Mutating a minibinder against a polyketide cyclase

The target is a polyketide cyclase from Pseudomonadota: MFIWNYSEEVITDATPEQIWAMWQDVSSWPCWDKELQWVRLNGNFTKGSTGRMKSVGGPEVDFTLSHVEPLRSFSDVAKLPLTTLVFDHEYITPPDENVPARIRHAVTMTGWLAPVFGYLIGSKIKNHLRDAMKELSRRALIDDKTIR

The starting binder is: MTEEEVIRRVKALHDRKNVEQKVLMVESLLAFFAEDEEDKRILREVRKLLLRFFGEGDYRVLEIFLRVYLREVGEGDVTFRDLVEEFFKAVEED

Here is the predicted structure of the unmutated complex.
């Protein structure tokens, strides 16, 4: 059983509420993640909700929210052929108030065919994940619907 | 990671004598692109051929499939029919 993984952390000036607003607005994900053509979620942003997404140049993929902790973290799981794809998202508040907050996105592929999907999509993830996260953070501040 | 390294790792994960596992790998990768009932019908016929190939110990068919798959899917916007056509064309040429 193979494992492929990659993660990025970026500094954010956005609050947990501002980042959460962006994460839970699933249909807007392509606005900050240019590797996505569209995403939709069935029902509420809660554990067990299912959705579907399409990457640019790729096939449509079903996913499920496997973990949702408001204002802090969530995960979604997609099933690829003999490969489980997990996306983890976390807002990190450091103990020292002089250290800026961060967001972390991590991708893990496990399974018999994880090497295939690591080859096919892994470099796109490595090349674009950090930029998508920076754009997420920027939009969270500019499009802020939580505070005026 | 290179195409050769991906092929080597996938081959190392399966028992060379486990025909059903090899069929499942190829079938699962193809099924991901199957959209309509005709694609599914073709997939069932492909599955029968894979059982024969692997049952006869022809593991070169798995390598051929993986090379075609990585190439065609890596280029993007491939269809089920494209994958099947390129696979059997490559088998004929081998």
């Amino acid at each position: 059983m193979f494992i492929w993984n990659y993660s990025e952390e970026v500094i954010t000036d956005a609050t947990p509420e501002q980042i959460w607003a962006m994460w839970q607005d699933v249909s807007s994900w392509p606005c900050w993640d240019k590797e996505l053509q569209w995403v939709r979620l069935n029902g509420n942003f809660t554990k067990g909700s299912t959705g579907r997404m399409k990457s640019v140049g790729g096939p449509e993929v079903d996913f499920t929210l496997s973990h949702v902790e408001p204002l802090r973290s969530f995960s979604d799981v997609a099933k690829l052929p003999l490969t489980t794809l997990v996306f983890d998202h976390e807002y990190i508040t450091p103990p020292d108030e002089n250290v800026p907050a961060r967001i972390r996105h991590a991708v893990t592929m496990t399974g018999w065919l994880a090497p295939v999907f690591g080859y096919l999509i892994g470099s796109k993830i490595k090349n674009h994940l950090r930029d998508a996260m920076k754009e997420l953070s920027r939009r969270a501040l500019i499009d802020d619907k939580t505070i005026r | 990671m290179t195409e050769e390294e991906v092929i080597r790792r996938v081959k190392a994960l399966h028992d060379r004598k486990n025909v059903e596992q090899k069929v499942l790998m190829v079938e699962s990768l193809l099924a991901f692109f199957a959209e309509d009932e005709e694609d599914k019908r073709i997939l069932r016929e492909v599955r029968k051929l894979l059982l024969r190939f692997f049952g006869e110990g022809d593991y070169r068919v798995l390598e051929i499939f993986l090379r075609v798959y990585l190439r065609e899917v890596g280029e993007g916007d491939v269809t089920f029919r494209d994958l099947v056509e390129e696979f059997f064309k490559a088998v004929e040429e081998d």

All structures here are computer models, and every effect on binding is predicted from them rather than measured.

Is the binder mutant Glu3His/Val6Gln/Leu24Asn/Phe33Leu predicted to harm or help the complex? To harm it greatly, compared with the starting design, our first reference. In that design, Glu3 rests on target Tyr119, Val6 on target Pro115, Val116 and Tyr119, Leu24 on target Leu82, and Phe33 on target Pro59. The mutant cannot be placed reliably, so its contacts are unknown. A polar glutamine may suit Val6's hydrophobic surroundings poorly, but no single mutation can be blamed.

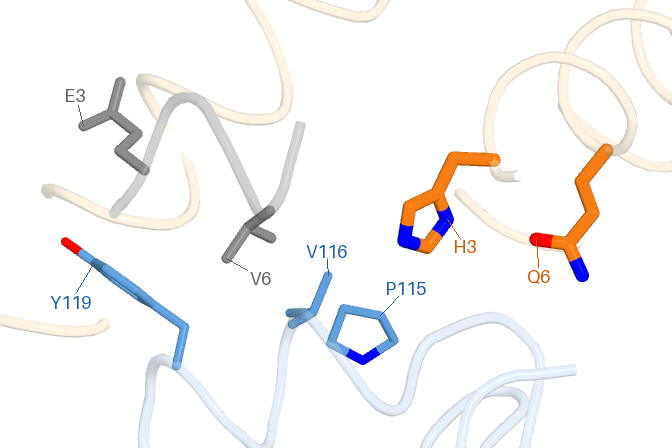
Val6Gln and Glu3His, overlaid on the reference pose near target Pro115, Val116 and Tyr119, with old side chains gray, new ones orange and target residues blue. Only one of the repeated predictions is pictured each time, with dashes for its possible hydrogen bonds; only those that persist from model to model count as bonds in the text.

What does Leu24Glu do to predicted affinity? It raises it, and this mutant becomes the reference. In binder helix 2, the leucine lies against target Leu82, which the glutamate only grazes. Binder Val10 gains contact with target Leu113, while binder Ser28 and Leu70 loosen from target Leu82 and Val116, respectively. These exchanges do not clearly explain the gain.

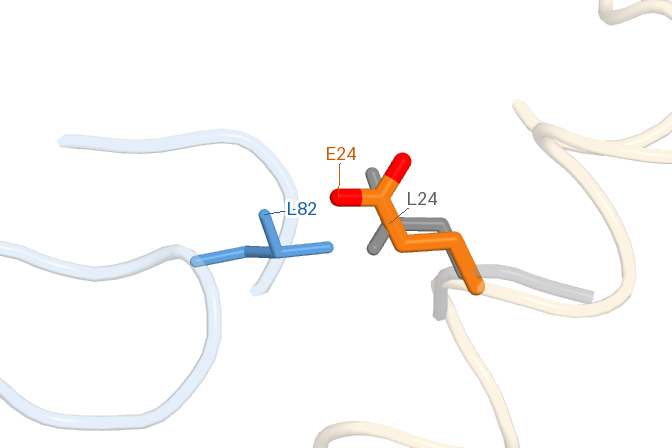
Leu24Glu beside target Leu82.

Say we put Arg9Lys into the binder: gain, loss, or no real change in predicted binding? A gain, and the mutation is carried forward. Both side chains are positively charged and reach from helix 1 to target Phe2, so the contacts leave the preference unexplained.

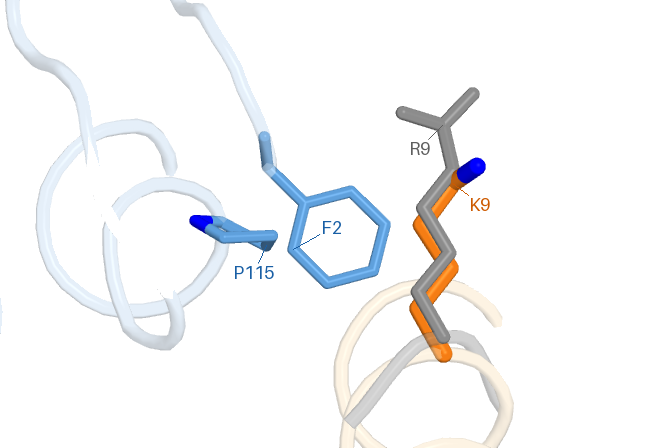
Arg9Lys with target Phe2 and Pro115.

Does Phe32Trp/Phe33Met/Val73Met/Gly74Leu make a better binder in the model? No, a far worse one. In binder helix 2, Trp32 trades target Val61 for Phe117, and Met33 gives up the contact with target Pro59. In helix 4, Met73 keeps target Leu120, and Leu74 settles against target Tyr119 and Leu120. Meanwhile, binder Met25 loses target Leu82 and binder Tyr69 loses target Val116. The added bulk may create local contacts at the expense of the wider fit.

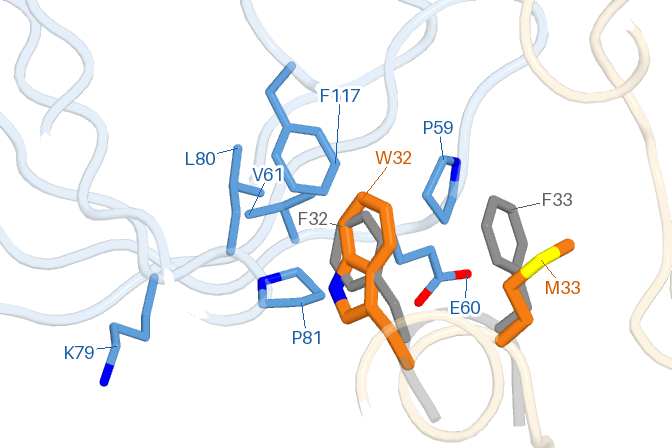
Phe32Trp and Phe33Met near target Pro59, Val61, Leu80, Pro81 and Phe117.

Judge the Val10Met/Leu13Lys/Met25Leu/Leu70Phe mutant: does predicted binding drop? Yes, steeply. In the reference, Val10 meets target Leu113, Leu13 meets target Trp112, Met25 spans target Leu82 and Leu113, and Leu70 lies on target Tyr119 and Leu120. No dependable binding arrangement emerges for the mutant. Reshaping these nonpolar contacts while adding a charge may spoil the fit, though the effects cannot be separated.

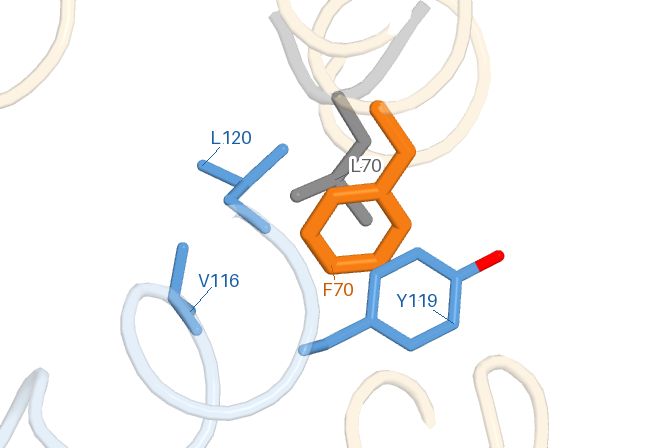
Leu70Phe with target Val116, Tyr119 and Leu120.

Is predicted binding lost with Lys9Pro/Glu24Lys/Ser28Ala/Leu29Phe? Yes, it declines sharply. The reference sets Lys9 against target Phe2 and Leu29 among target Pro81, Leu113 and Phe117, while its Glu24 and Ser28 only brush the target. The mutant's placement is uncertain. Proline could disrupt helix 1, and phenylalanine could crowd the leucine's site, but neither is tested alone.

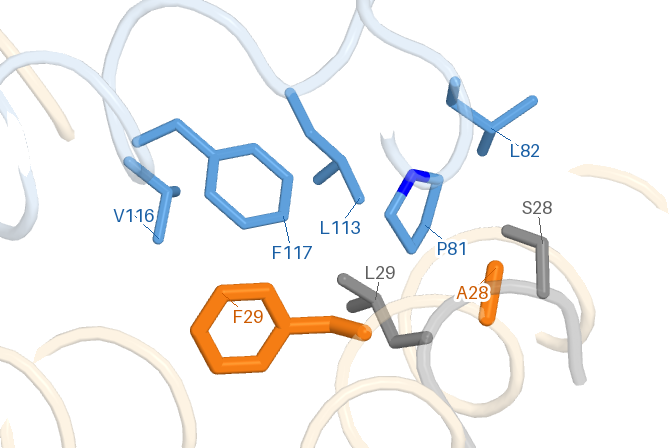
Leu29Phe and Ser28Ala near target Pro81, Leu82, Leu113 and Phe117.

Is Val73Ala harmful or helpful to the modelled complex? Very harmful. The alanine in helix 4 still meets target Leu120, as valine does, but the binder shifts and its Leu29 loses target Pro81. In this background, the shorter side chain may change how the whole binder sits.

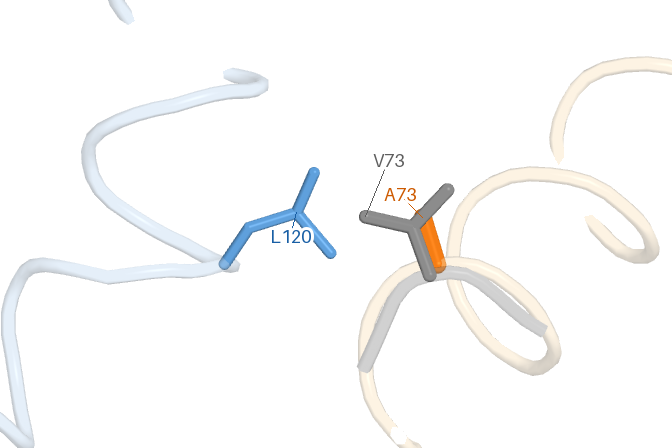
Val73Ala beside target Leu120.

What does Phe33Tyr do to computed affinity? It lowers it greatly. Either ring, projecting from helix 2, lies on target Pro59, so the contacts offer no explanation. The added hydroxyl may be awkward to accommodate in a nonpolar setting.

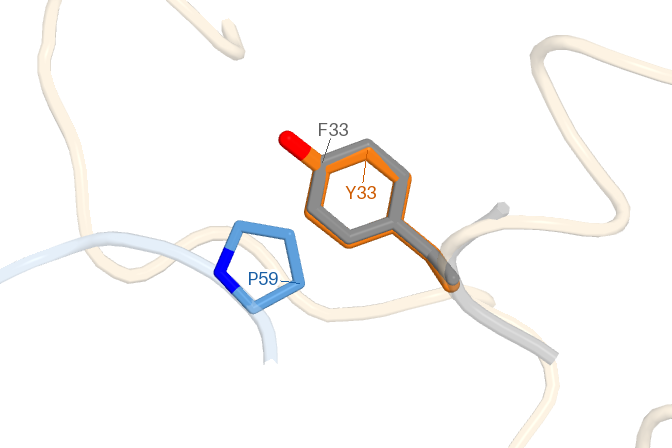
Phe33Tyr beside target Pro59.

Say we introduce Val10Ala/Phe32Asn/Phe33Lys/Val73Thr: gain, loss, or no real change in expected binding? A large loss. In the reference, Phe32 covers target Pro59, Val61, Leu80 and Pro81, with Phe33 also on that Pro59. Binder Val10 and Val73 meet target Leu113 and Leu120, respectively. The model finds no convincing placement for the mutant, plausibly because smaller or more polar side chains strip away much of the hydrophobic binding face.

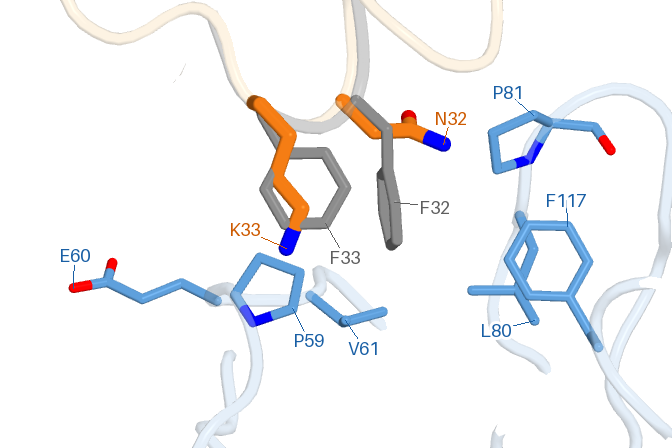
Phe32Asn and Phe33Lys, overlaid on the reference pose near target Pro59, Val61, Leu80 and Pro81.

Does Asp77Glu improve the binder's predicted hold on the target? No, it makes it much worse. Asp77, in a binder loop, forms a backbone-to-backbone hydrogen bond with target Gly57, whereas Glu77 scarcely reaches that residue. The charge is unchanged, so the shorter aspartate may be supporting a loop shape that aligns the backbones.

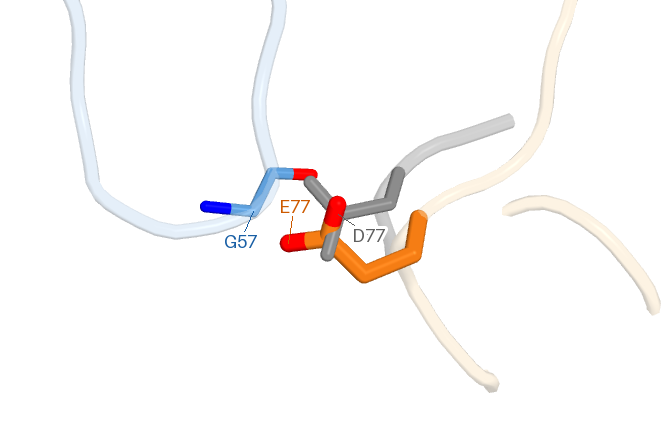
Asp77Glu beside target Gly57.

Judge Met1Tyr/Leu13Asn/Leu29Phe/Phe33Tyr: does computed binding drop? Yes, by a wide margin. The reference's Met1 only skims target Pro115 and Tyr119, but its Leu13 engages target Trp112, and its Leu29 and Phe33 supply hydrophobic contacts from helix 2. The mutant's position is too uncertain for contacts to be read. Phe33Tyr is already unfavorable alone and may contribute, while the other mutations' shares are unknown.

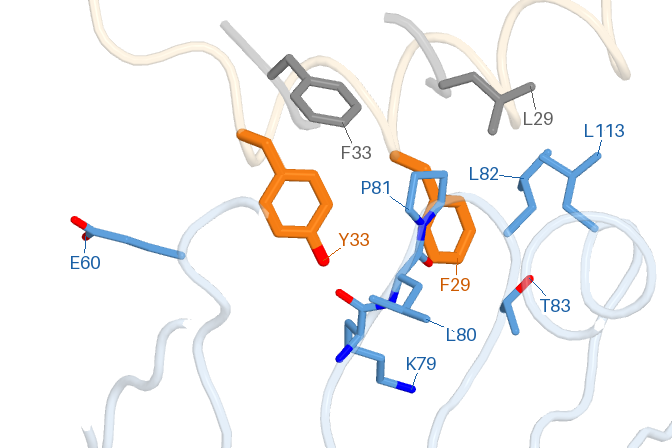
Leu29Phe and Phe33Tyr, overlaid on the reference pose near target Glu60, Leu80, Pro81 and Leu113.

Is modelled binding lost with Gly76Glu? Yes, it falls heavily. Both residues make only glancing contact with target Gly57, which does not account for the fall. Glycine permits backbone angles that other residues resist, and the binder loop may need that freedom next to Asp77.

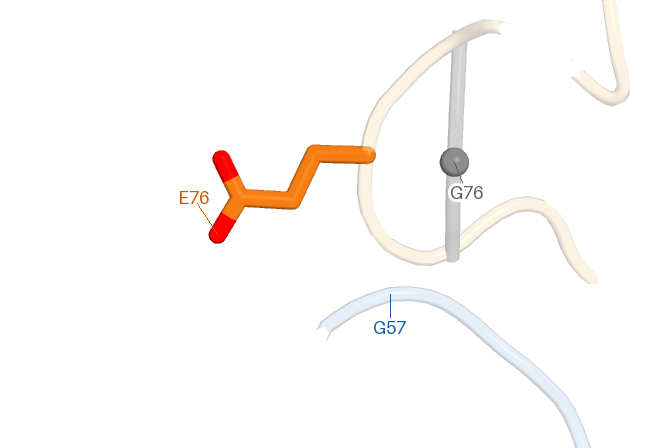
Gly76Glu beside target Gly57.

Is Leu13Val/Gln21Glu/Phe32Leu/Val73Ala predicted to be harmful or helpful? Helpful, and all four mutations join Leu24Glu and Arg9Lys in the new reference. Binder Val13 keeps target Trp112 and adds Phe2. Binder Leu32 keeps target Pro59 and Leu80, exchanging Val61 and Pro81 for Phe117. Binder Ala73 stays on target Leu120, and binder Leu70 regains target Val116. Position 21, in helix 2, has no consistent target contact before or after. The smaller hydrophobic side chains may settle in well together, but none earns individual credit. Since Val73Ala alone is very unfavorable, a mutation's solo result need not foretell that of a combination.

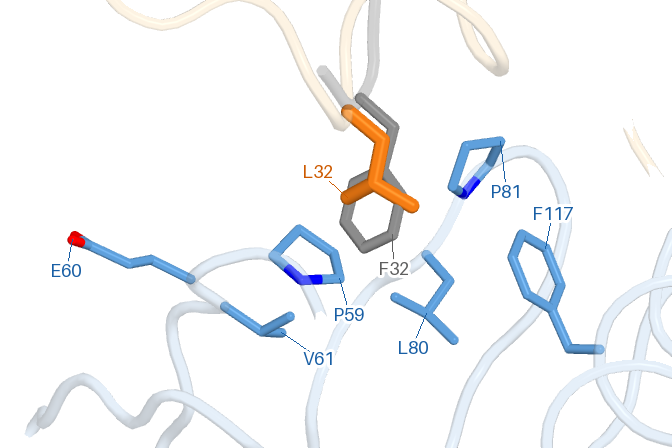
Phe32Leu among target Pro59, Val61, Leu80, Pro81 and Phe117.

What does Leu70Ile do to expected affinity? It lowers it. From helix 4, leucine spans target Val116, Tyr119 and Leu120, while isoleucine retains only Tyr119. The two are alike in size and hydrophobicity, which suggests that branching nearer the backbone gives the less suitable shape.

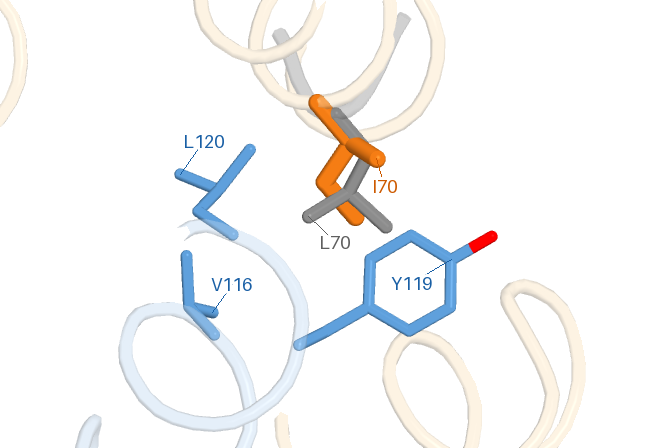
Leu70Ile with target Val116, Tyr119 and Leu120.

Say we make Leu32Ser: gain, loss, or no real change in predicted binding? A severe loss. Leucine bridges target Pro59, Leu80 and Phe117, and with serine the binder has no trustworthy placement. A small polar side chain probably cannot cover this hydrophobic patch.

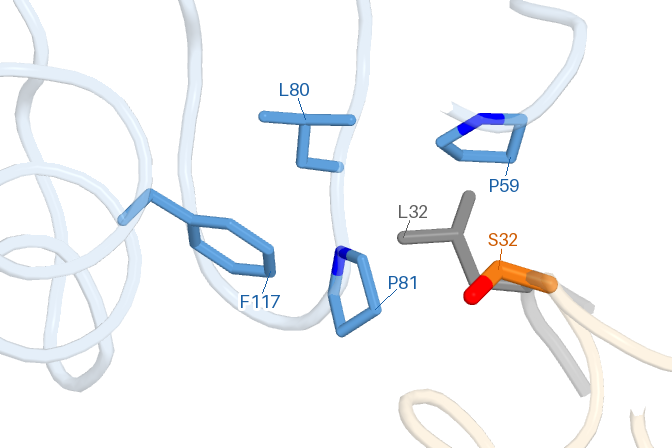
Leu32Ser, overlaid on the reference pose near target Pro59, Leu80, Pro81 and Phe117.

Does Val6Pro/Lys9Met/Lys17Ser/Leu70Phe make a better binder by prediction? No, a much poorer one. The reference's Val6 and Leu70 both lie on target Val116 and Tyr119, its Lys9 now meets target Phe2 and Pro115, and its loop residue Lys17 grazes target Leu82. How the mutant sits is unresolved. Proline may distort helix 1, and Leu70Phe again appears in an unfavorable combination, but neither effect is isolated.

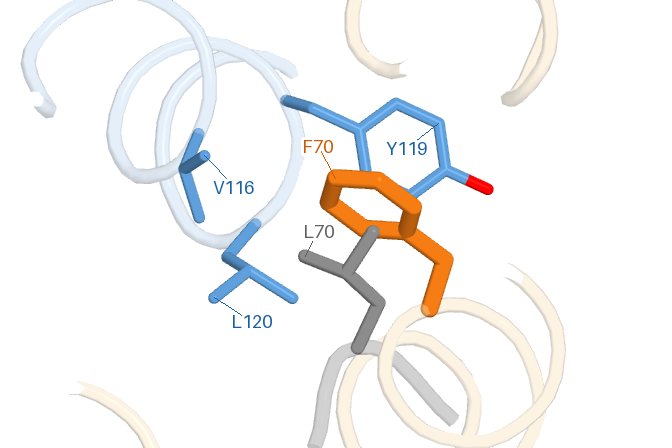
Leu70Phe near target Val116, Tyr119 and Leu120.

The best design overall carries Arg9Lys/Leu13Val/Gln21Glu/Leu24Glu/Phe32Leu/Val73Ala. It is predicted to bind far better than the start, and its interface is modelled with confidence.

Its sequence is: MTEEEVIRKVKAVHDRKNVEEKVEMVESLLALFAEDEEDKRILREVRKLLLRFFGEGDYRVLEIFLRVYLREAGEGDVTFRDLVEEFFKAVEED

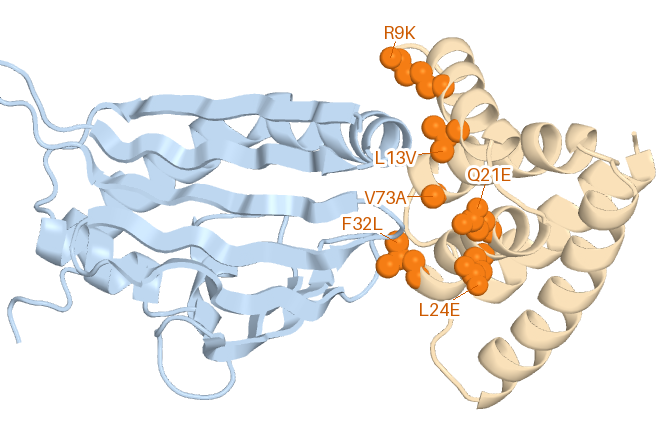
The final complex, with the target pale blue, the binder pale orange and side chains that differ from the start as orange spheres.

For this target, the predictions favor a closely fitted hydrophobic face. Binder Val6, Tyr69, Leu70 and Ala73 cover the target helix from Pro115 to Leu120, joined by binder Met1 and Glu3. Binder Val10 and Val13 cover target Leu113, Trp112 and Phe2. From binder helix 2, Met25, Ser28, Leu29, Leu32 and Phe33 meet the target loops around Pro59 and Pro81 and reach target Leu113 and Phe117.

Within the binder, the predictions prefer leucine to isoleucine at 70, phenylalanine to tyrosine at 33, and a nonpolar side chain at 32. Alanine at 73 is favored only alongside the changes at 13, 21 and 32. Lysine suits 9, glutamate suits 24, and Gly76 and Asp77 are best kept in the loop that hydrogen-bonds to target Gly57. Combined mutants give weaker grounds for blaming any one change, but they argue against helix prolines, extra bulk, and polar replacements across the hydrophobic face.